# Editing a minibinder against a capsid cement protein

An aspartate on a target loop sits where two binder helices reach the surface, its negative charge met by tyrosine hydroxyls and an arginine. It belongs to a capsid cement protein from an uncultured Agathobaculum species. The binder is a 91-residue minibinder that lays helices 1 and 3 across a site made of loops and strands. Every structure and outcome here is a computed prediction, with nothing measured in an assay.

Target sequence: MNFGNSVNTSPYFQGEAGAAIEDPRGKAVKFSSGQFVLGTANDAVVGIVPITSDQNLQQGDPIDVVWKDMTLALAGGEIAAGDVLACDSNGAMVKASAAGGTIGVAMEAAASGQYFHMIVERGTFTAAG

Starting binder sequence: ITRREYYYFRRRYRNEIERMFYYLLEYYLDNSDGDSFSAADYEAFSSAFKESILELARYEGVPDVDEDDADYFLERYRPRFEYYYQRYRRQ

Predicted starting complex, target first:
Amino acid sequence: MNFGNSVNTSPYFQGEAGAAIEDPRGKAVKFSSGQFVLGTANDAVVGIVPITSDQNLQQGDPIDVVWKDMTLALAGGEIAAGDVLACDSNGAMVKASAAGGTIGVAMEAAASGQYFHMIVERGTFTAAG
Amino acid sequence: ITRREYYYFRRRYRNEIERMFYYLLEYYLDNSDGDSFSAADYEAFSSAFKESILELARYEGVPDVDEDDADYFLERYRPRFEYYYQRYRRQ
Repeated sequence: MNFGNSVNTSPYFQGEAGAAIEDPRGKAVKFSSGQFVLGTANDAVVGIVPITSDQNLQQGDPIDVVWKDMTLALAGGEIAAGDVLACDSNGAMVKASAAGGTIGVAMEAAASGQYFHMIVERGTFTAAG
Repeated sequence: ITRREYYYFRRRYRNEIERMFYYLLEYYLDNSDGDSFSAADYEAFSSAFKESILELARYEGVPDVDEDDADYFLERYRPRFEYYYQRYRRQ
């Protein structure tokens, strides 16, 4: 087993929280006025906060955001491998079903509340089709 | 160290800390016996990870990083360790 080949040190954007965030771990954020805030349902989010992040962030606190490649993310519902992922109302990952922003695909299945690997890549979802 | 110094150290040496984490994870997973995670297995990993943080700080000339700081690093990485350990040891 070689974790070094299967897990890269994904690019982080080193920014600041734009509002208080109780627990950002594994959740998606959007960029707003130069800072990061949690995404809500189907928002055009830009990346995932690493699960090694601090909790109880205040506005202006440091926050790192994985914006491409692989990361662990928080499931907000039932996820199947290959699902295209969107942000739910709490910033967690759910299978995309409504028109809006997406943030990647699941690499594995997960139940709500579990961390799981995903590939981070911004996109859009068109519900028809 | 201060909160500002913590974030500077974490951001500056991220790649080294990540490599140390995964090296130790792989080592202790490969040398673990049995079907379940034990307190002894976690204790061994935890001690090695904290010592690695302290050694990195000394090597890089940041001697103010102490045992309490290493504990703080360990607690931030604990959920990631638990993710891999449970999935890798699942029957």

That aspartate is the target's D54, and binder residues Y7, Y72 and R76 surround it. Farther along helix 3, the binder meets the target's E108, H117 and F3. Each mutant is compared with the parent sequence, meaning the best design so far, and all edits are to the binder.

1. What does Y7L do in helix 1? Prediction: it is expected to hurt. The tyrosine hydrogen-bonds to target D54 and rests against target P62. Leucine lies against the target's D61 and P62 but has no hydroxyl to offer. Other contacts rearrange too: binder R76 loses its salt bridge to D54, and binder R14 replaces R11 as the partner of target D64. A looser hold on D54 is a plausible cause, and Y7 stays.

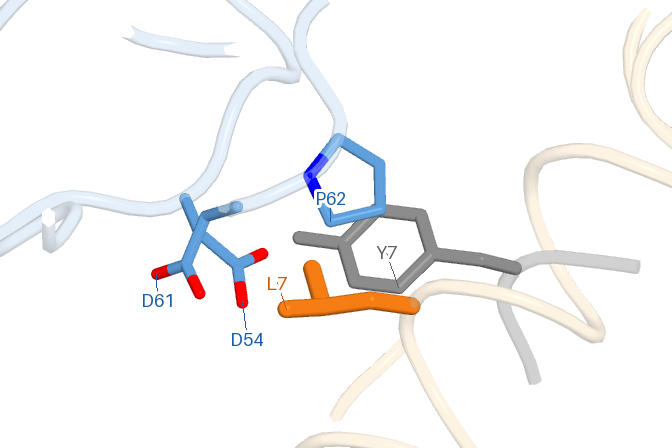
Y7L beside target D54, D61 and P62, with the old side chain in gray, the new one in orange and target residues in blue. Dashes in these pictures mark polar contacts in a single prediction; some don't hold up in repeat predictions, and the text doesn't count them.

2. How does Y88R fare near the end of helix 3? Prediction: this edit is expected to hurt badly. The tyrosine ring sits against the target's M1 and F3, whereas arginine finds no lasting partner, and binder L29 also loses touch with F3. This greasy patch probably suits an aromatic ring much better than a charged group. The edit is dropped.

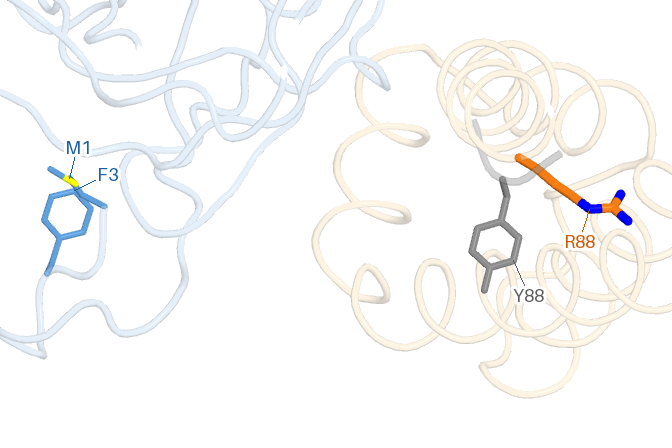
Y88R with target M1 and F3.

3. What follows from R76Y in helix 3? Prediction: the tyrosine is expected to hurt. Arginine forms a salt bridge with target D54. Its replacement lies along the target's T52, D54 and Q55, with backbone-mediated hydrogen bonds to target R25 and T52. The binder also settles differently, and its R10 trades hydrogen bonds to T52 for a salt bridge to D54. The new contacts apparently fail to repay what is lost, so R76 remains.

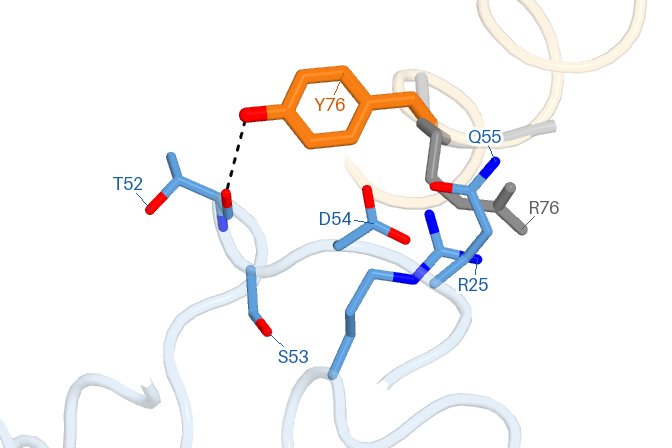
R76Y with target R25, T52, S53, D54 and Q55, the old binder overlaid on the new placement.

4. Does R14N in helix 1 change anything? Prediction: it is expected to hurt. Arginine stretches along the target's T9 and Y12 and hydrogen-bonds to the backbone of target S10. Asparagine only grazes target N8 and Y12. It is polar too, but seems too short to reach this loop properly. The parent sequence stands.

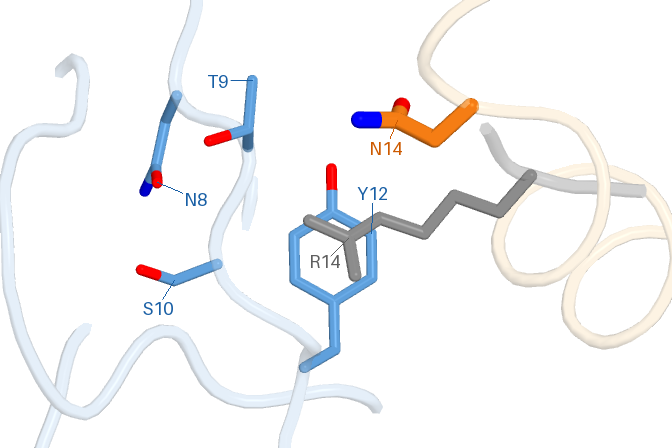
R14N near target N8, T9, S10 and Y12.

5. What about Y83T in helix 3? Prediction: expect it to hurt a great deal. The tyrosine nestles among the target's L72, E108, Y115 and H117, hydrogen-bonding to E108 and H117. With threonine, the binder cannot be placed reliably, so there are no new contacts to read. A small side chain probably cannot both cover that surface and reach those polar partners. Y83 is kept.

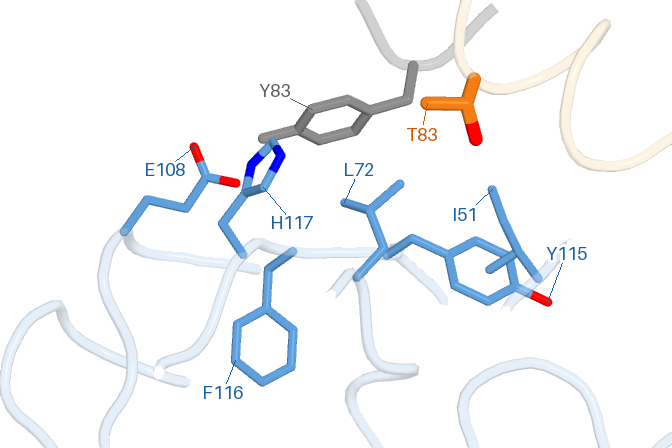
Y83T among target I51, L72, E108, Y115, F116 and H117.

6. Where does R10E, in helix 1, lead? Prediction: reversing the charge is expected to hurt severely. Arginine leans on target T52 and hydrogen-bonds to both its side chain and its backbone. The glutamate mutant yields no trustworthy binding arrangement. Glutamate cannot donate hydrogen bonds as arginine does, and the target's nearby D54 and D64 may repel it. The edit is discarded.

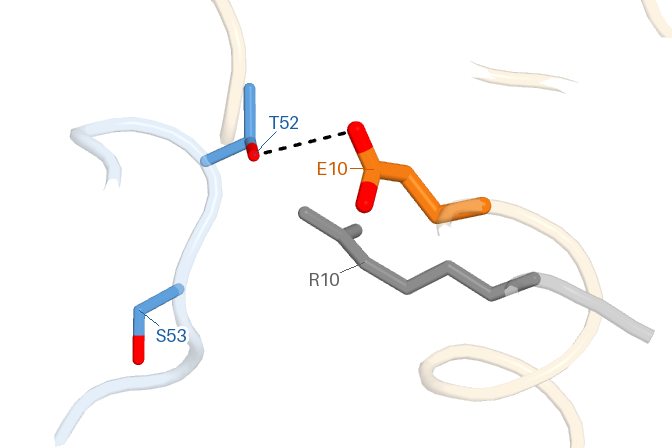
R10E next to target T52 and S53.

7. How does Y7H compare with the parent sequence? Prediction: histidine is expected to hurt greatly. It still touches target P62, but the tyrosine's hydrogen bond to target D54 is gone, as are those from binder R10 to target T52. Both replacements at position 7 keep P62 and lose D54, which suggests that the reach of the tyrosine hydroxyl matters. The disturbance at R10 may explain the larger cost here. Y7 stays.

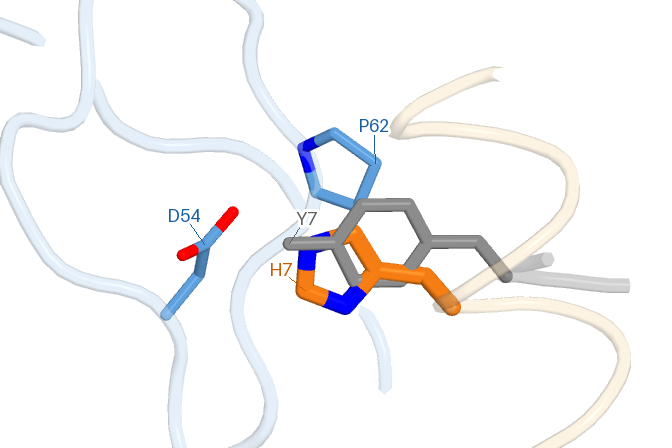
Y7H with target D54 and P62.

8. What is the effect of R11S in helix 1? Prediction: this mutant is expected to hurt binding. Arginine lies against target Q14, hydrogen-bonds to the backbone of target G15 and pairs with the charge of target D64. Serine merely brushes Q14, and binder L29 slips off target F3. Length and positive charge both seem useful for spanning these strands, and R11 is retained.

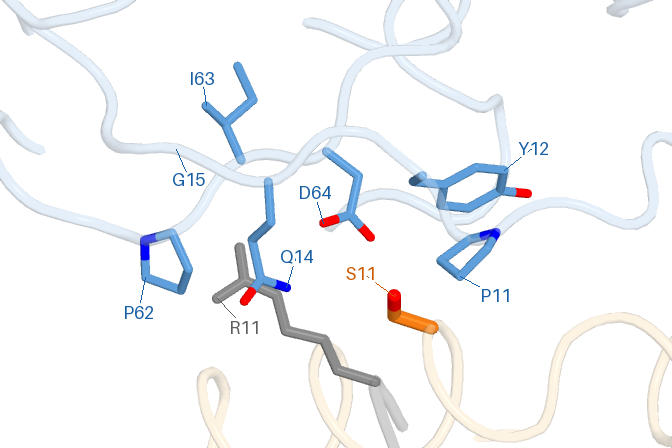
R11S facing target P11, Y12, Q14, G15, P62, I63 and D64.

9. What happens with Y72R in helix 3? Prediction: it is expected to make little difference. Tyrosine touches and hydrogen-bonds to target D54, and arginine forms a salt bridge there instead. Binder Y6 gains a hydrogen bond to D54 and binder Y7 to target D61, while binder R10 loses its bonds to target T52. The gains and losses may roughly cancel. The parent sequence is unchanged.

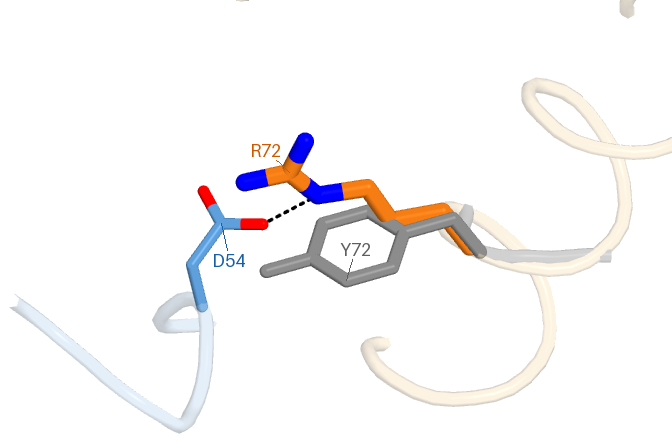
Y72R beside target D54, the old binder overlaid on the new placement.

10. Does R87K, late in helix 3, matter? Prediction: lysine is expected to help. Both side chains form a salt bridge with target E108, so a positive charge faces this acid either way. The contacts do not explain the preference for lysine. R87K is carried forward into the parent sequence.

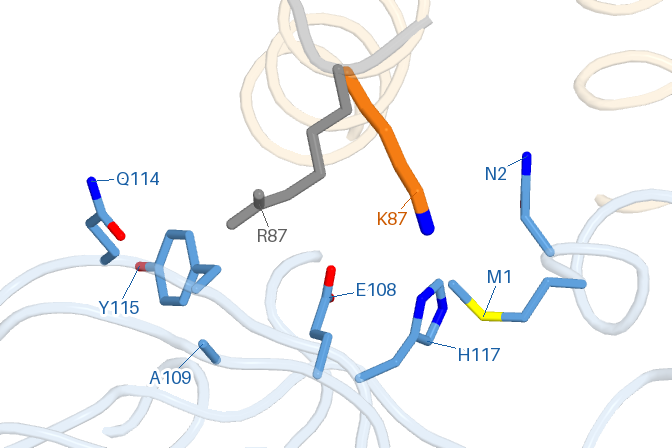
R87K with target M1, N2, E108, A109, Q114, Y115 and H117.

11. How does the new parent sequence take R76M? Prediction: the edit is expected to hurt badly. Arginine rests against target D54 and forms a salt bridge with it, while the methionine mutant has no dependable placement on the target. Methionine is long and flexible but uncharged, which points to the lost charge pair as the likely problem. R76 stays.

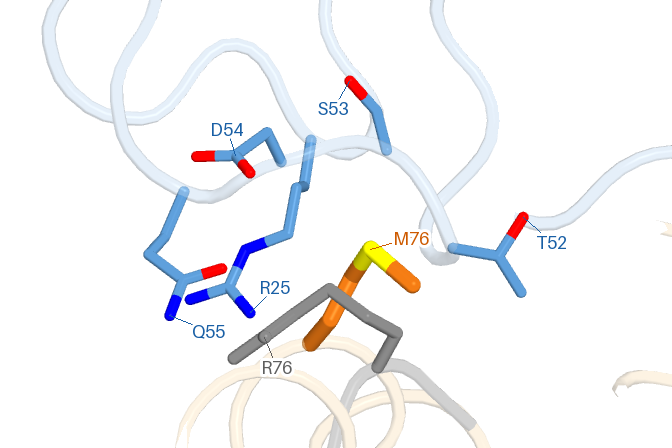
R76M near target R25, T52, S53, D54 and Q55.

12. What comes of Y8M in helix 1? Prediction: this swap is expected to help. Neither residue holds a steady contact with the target, but the neighbours adjust. Binder R3 gains hydrogen bonds to the backbone of target Q55 and N56, binder Y7 moves its hydrogen bond from the side chain of target D54 to the backbone, and binder R10 no longer presses against target T52. Any benefit looks indirect, perhaps through how helix 1 sits against this loop. Y8M joins R87K in the parent sequence.

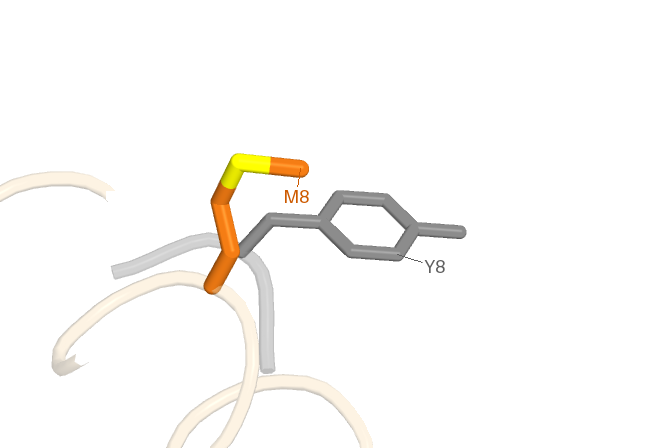
Y8M, with no target residue close enough to be drawn.

13. How does R76Q turn out? Prediction: glutamine is expected to hurt. In this parent sequence, arginine touches target T52 and pairs with target D54. Glutamine only skims the target loop from I51 to Q55, and binder R10 regains close contact with T52 but loses a salt bridge to target D64. Aromatic, hydrophobic and polar replacements have all fallen short at position 76, consistent with a preference for positive charge. The edit is left behind.

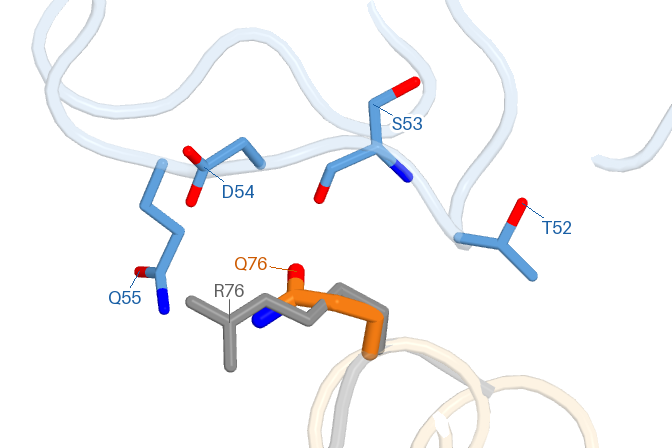
R76Q alongside target T52, S53, D54 and Q55.

14. What does P79L do in helix 3? Prediction: it is expected to hurt. Proline makes only glancing contact with the target's R25, I51 and Y115, and leucine sits more firmly against R25 and Y115. Binder Y7 regains its bond to the side chain of target D54, but binder R3 loses a salt bridge to D54 and its hydrogen bonds to the backbone of target Q55 and N56. Those distant losses may outweigh the local gain. P79 remains.

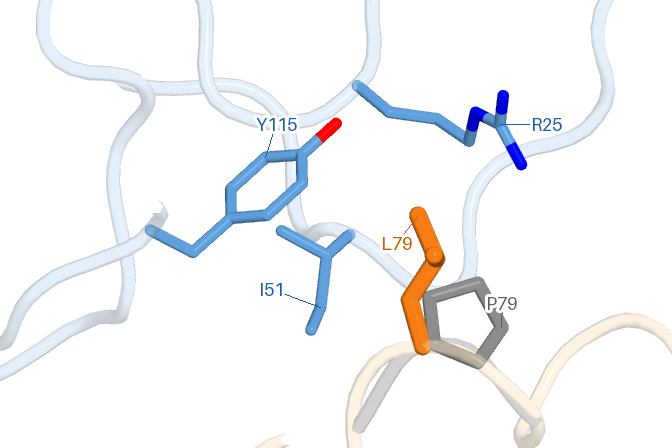
P79L with target R25 and Y115.

15. What about L29I in helix 1? Prediction: it is expected to leave binding about the same. Leucine touches target M1, while isoleucine touches target F3. One hydrophobic contact replaces another, apparently an even trade, and the parent sequence keeps L29.

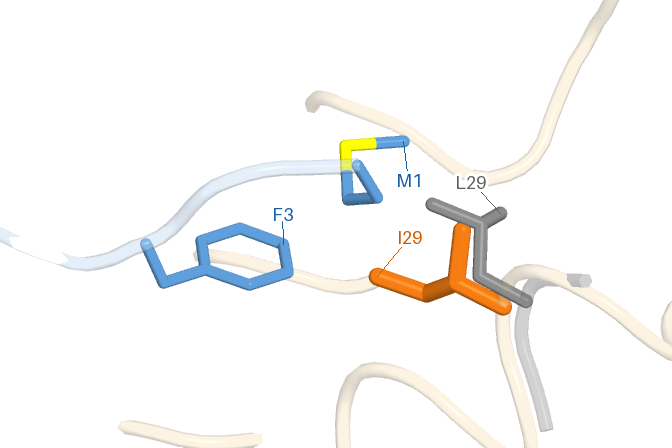
L29I beside target M1 and F3.

16. How does Y77N fare in helix 3? Prediction: asparagine is expected to hurt. The tyrosine lies against target T52, which the smaller amide hardly reaches. The loss of that broad contact surface is the likely reason, and the edit is not kept.

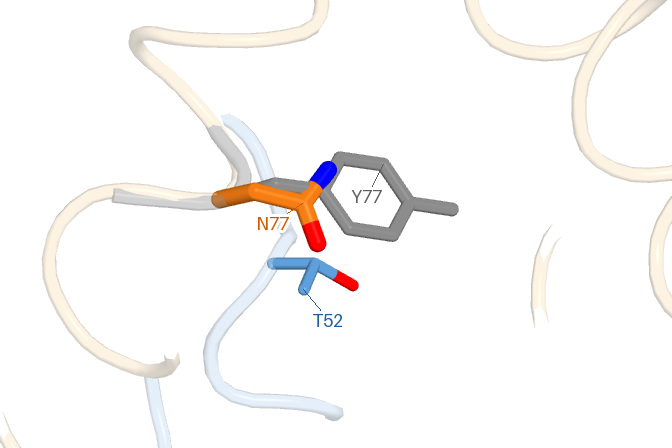
Y77N with target T52.

17. What is the effect of Y77M? Prediction: expect it to hurt severely. Where tyrosine rests on target T52, methionine leaves the binder without a reliably modelled position. Together with the asparagine mutant, this suggests that the flat, rigid ring matters more than hydrophobicity alone, though the contacts do not show why methionine fares worse. Y77 stays.

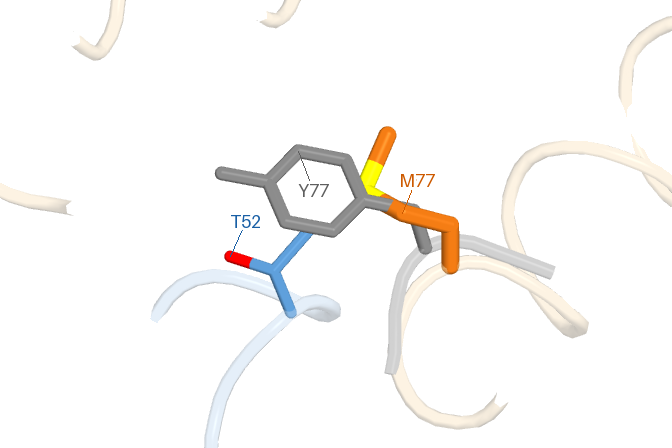
Y77M next to target T52.

The best design overall is Y8M/R87K. It is predicted to be far better than the starting binder, and its interface is modelled with confidence.

Final binder sequence: ITRREYYMFRRRYRNEIERMFYYLLEYYLDNSDGDSFSAADYEAFSSAFKESILELARYEGVPDVDEDDADYFLERYRPRFEYYYQKYRRQ

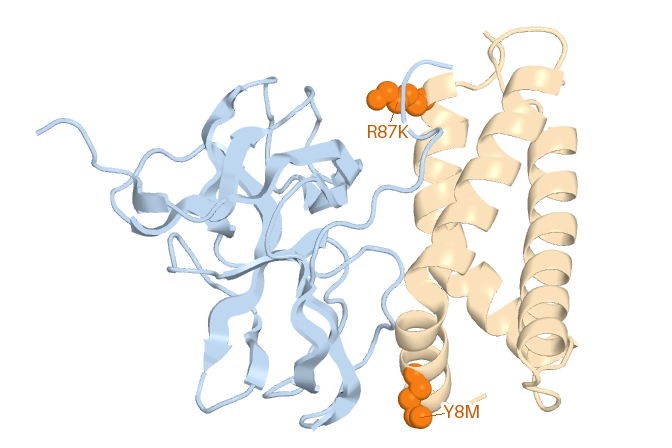
The whole final complex, with the target in pale blue, the binder in pale orange and the side chains changed by Y8M/R87K as orange spheres.

So what does this target want from a binder? Around its acidic D54, D61 and D64, the predictions favor long, positive side chains and hydrogen-bond donors. On the binder, that means R76 and Y7 facing target D54, R10 holding target T52, and R11 reaching target D64. Binder R14 extends the interface to target S10 and Y12. Binder R3 also engages the D54 loop, although no edit tests it directly. Opposite target E108, lysine is preferred to arginine at binder position 87.

The predictions also favor aromatic rings on helix 3: Y77 against target T52, Y83 among target L72, E108, Y115 and H117, and Y88 on target F3. Binder position 72 accepts tyrosine or arginine, position 29 accepts leucine or isoleucine, and position 8 does better with methionine than tyrosine despite having no steady target contact. The edits to avoid are those that shorten the arginines at 11 and 14, put an acid at 10, remove the charge at 76, or replace the tyrosines at 7, 77, 83 and 88. Added bulk, as in P79L, deserves caution too, since a closer fit in one place can come with lost bonds in another.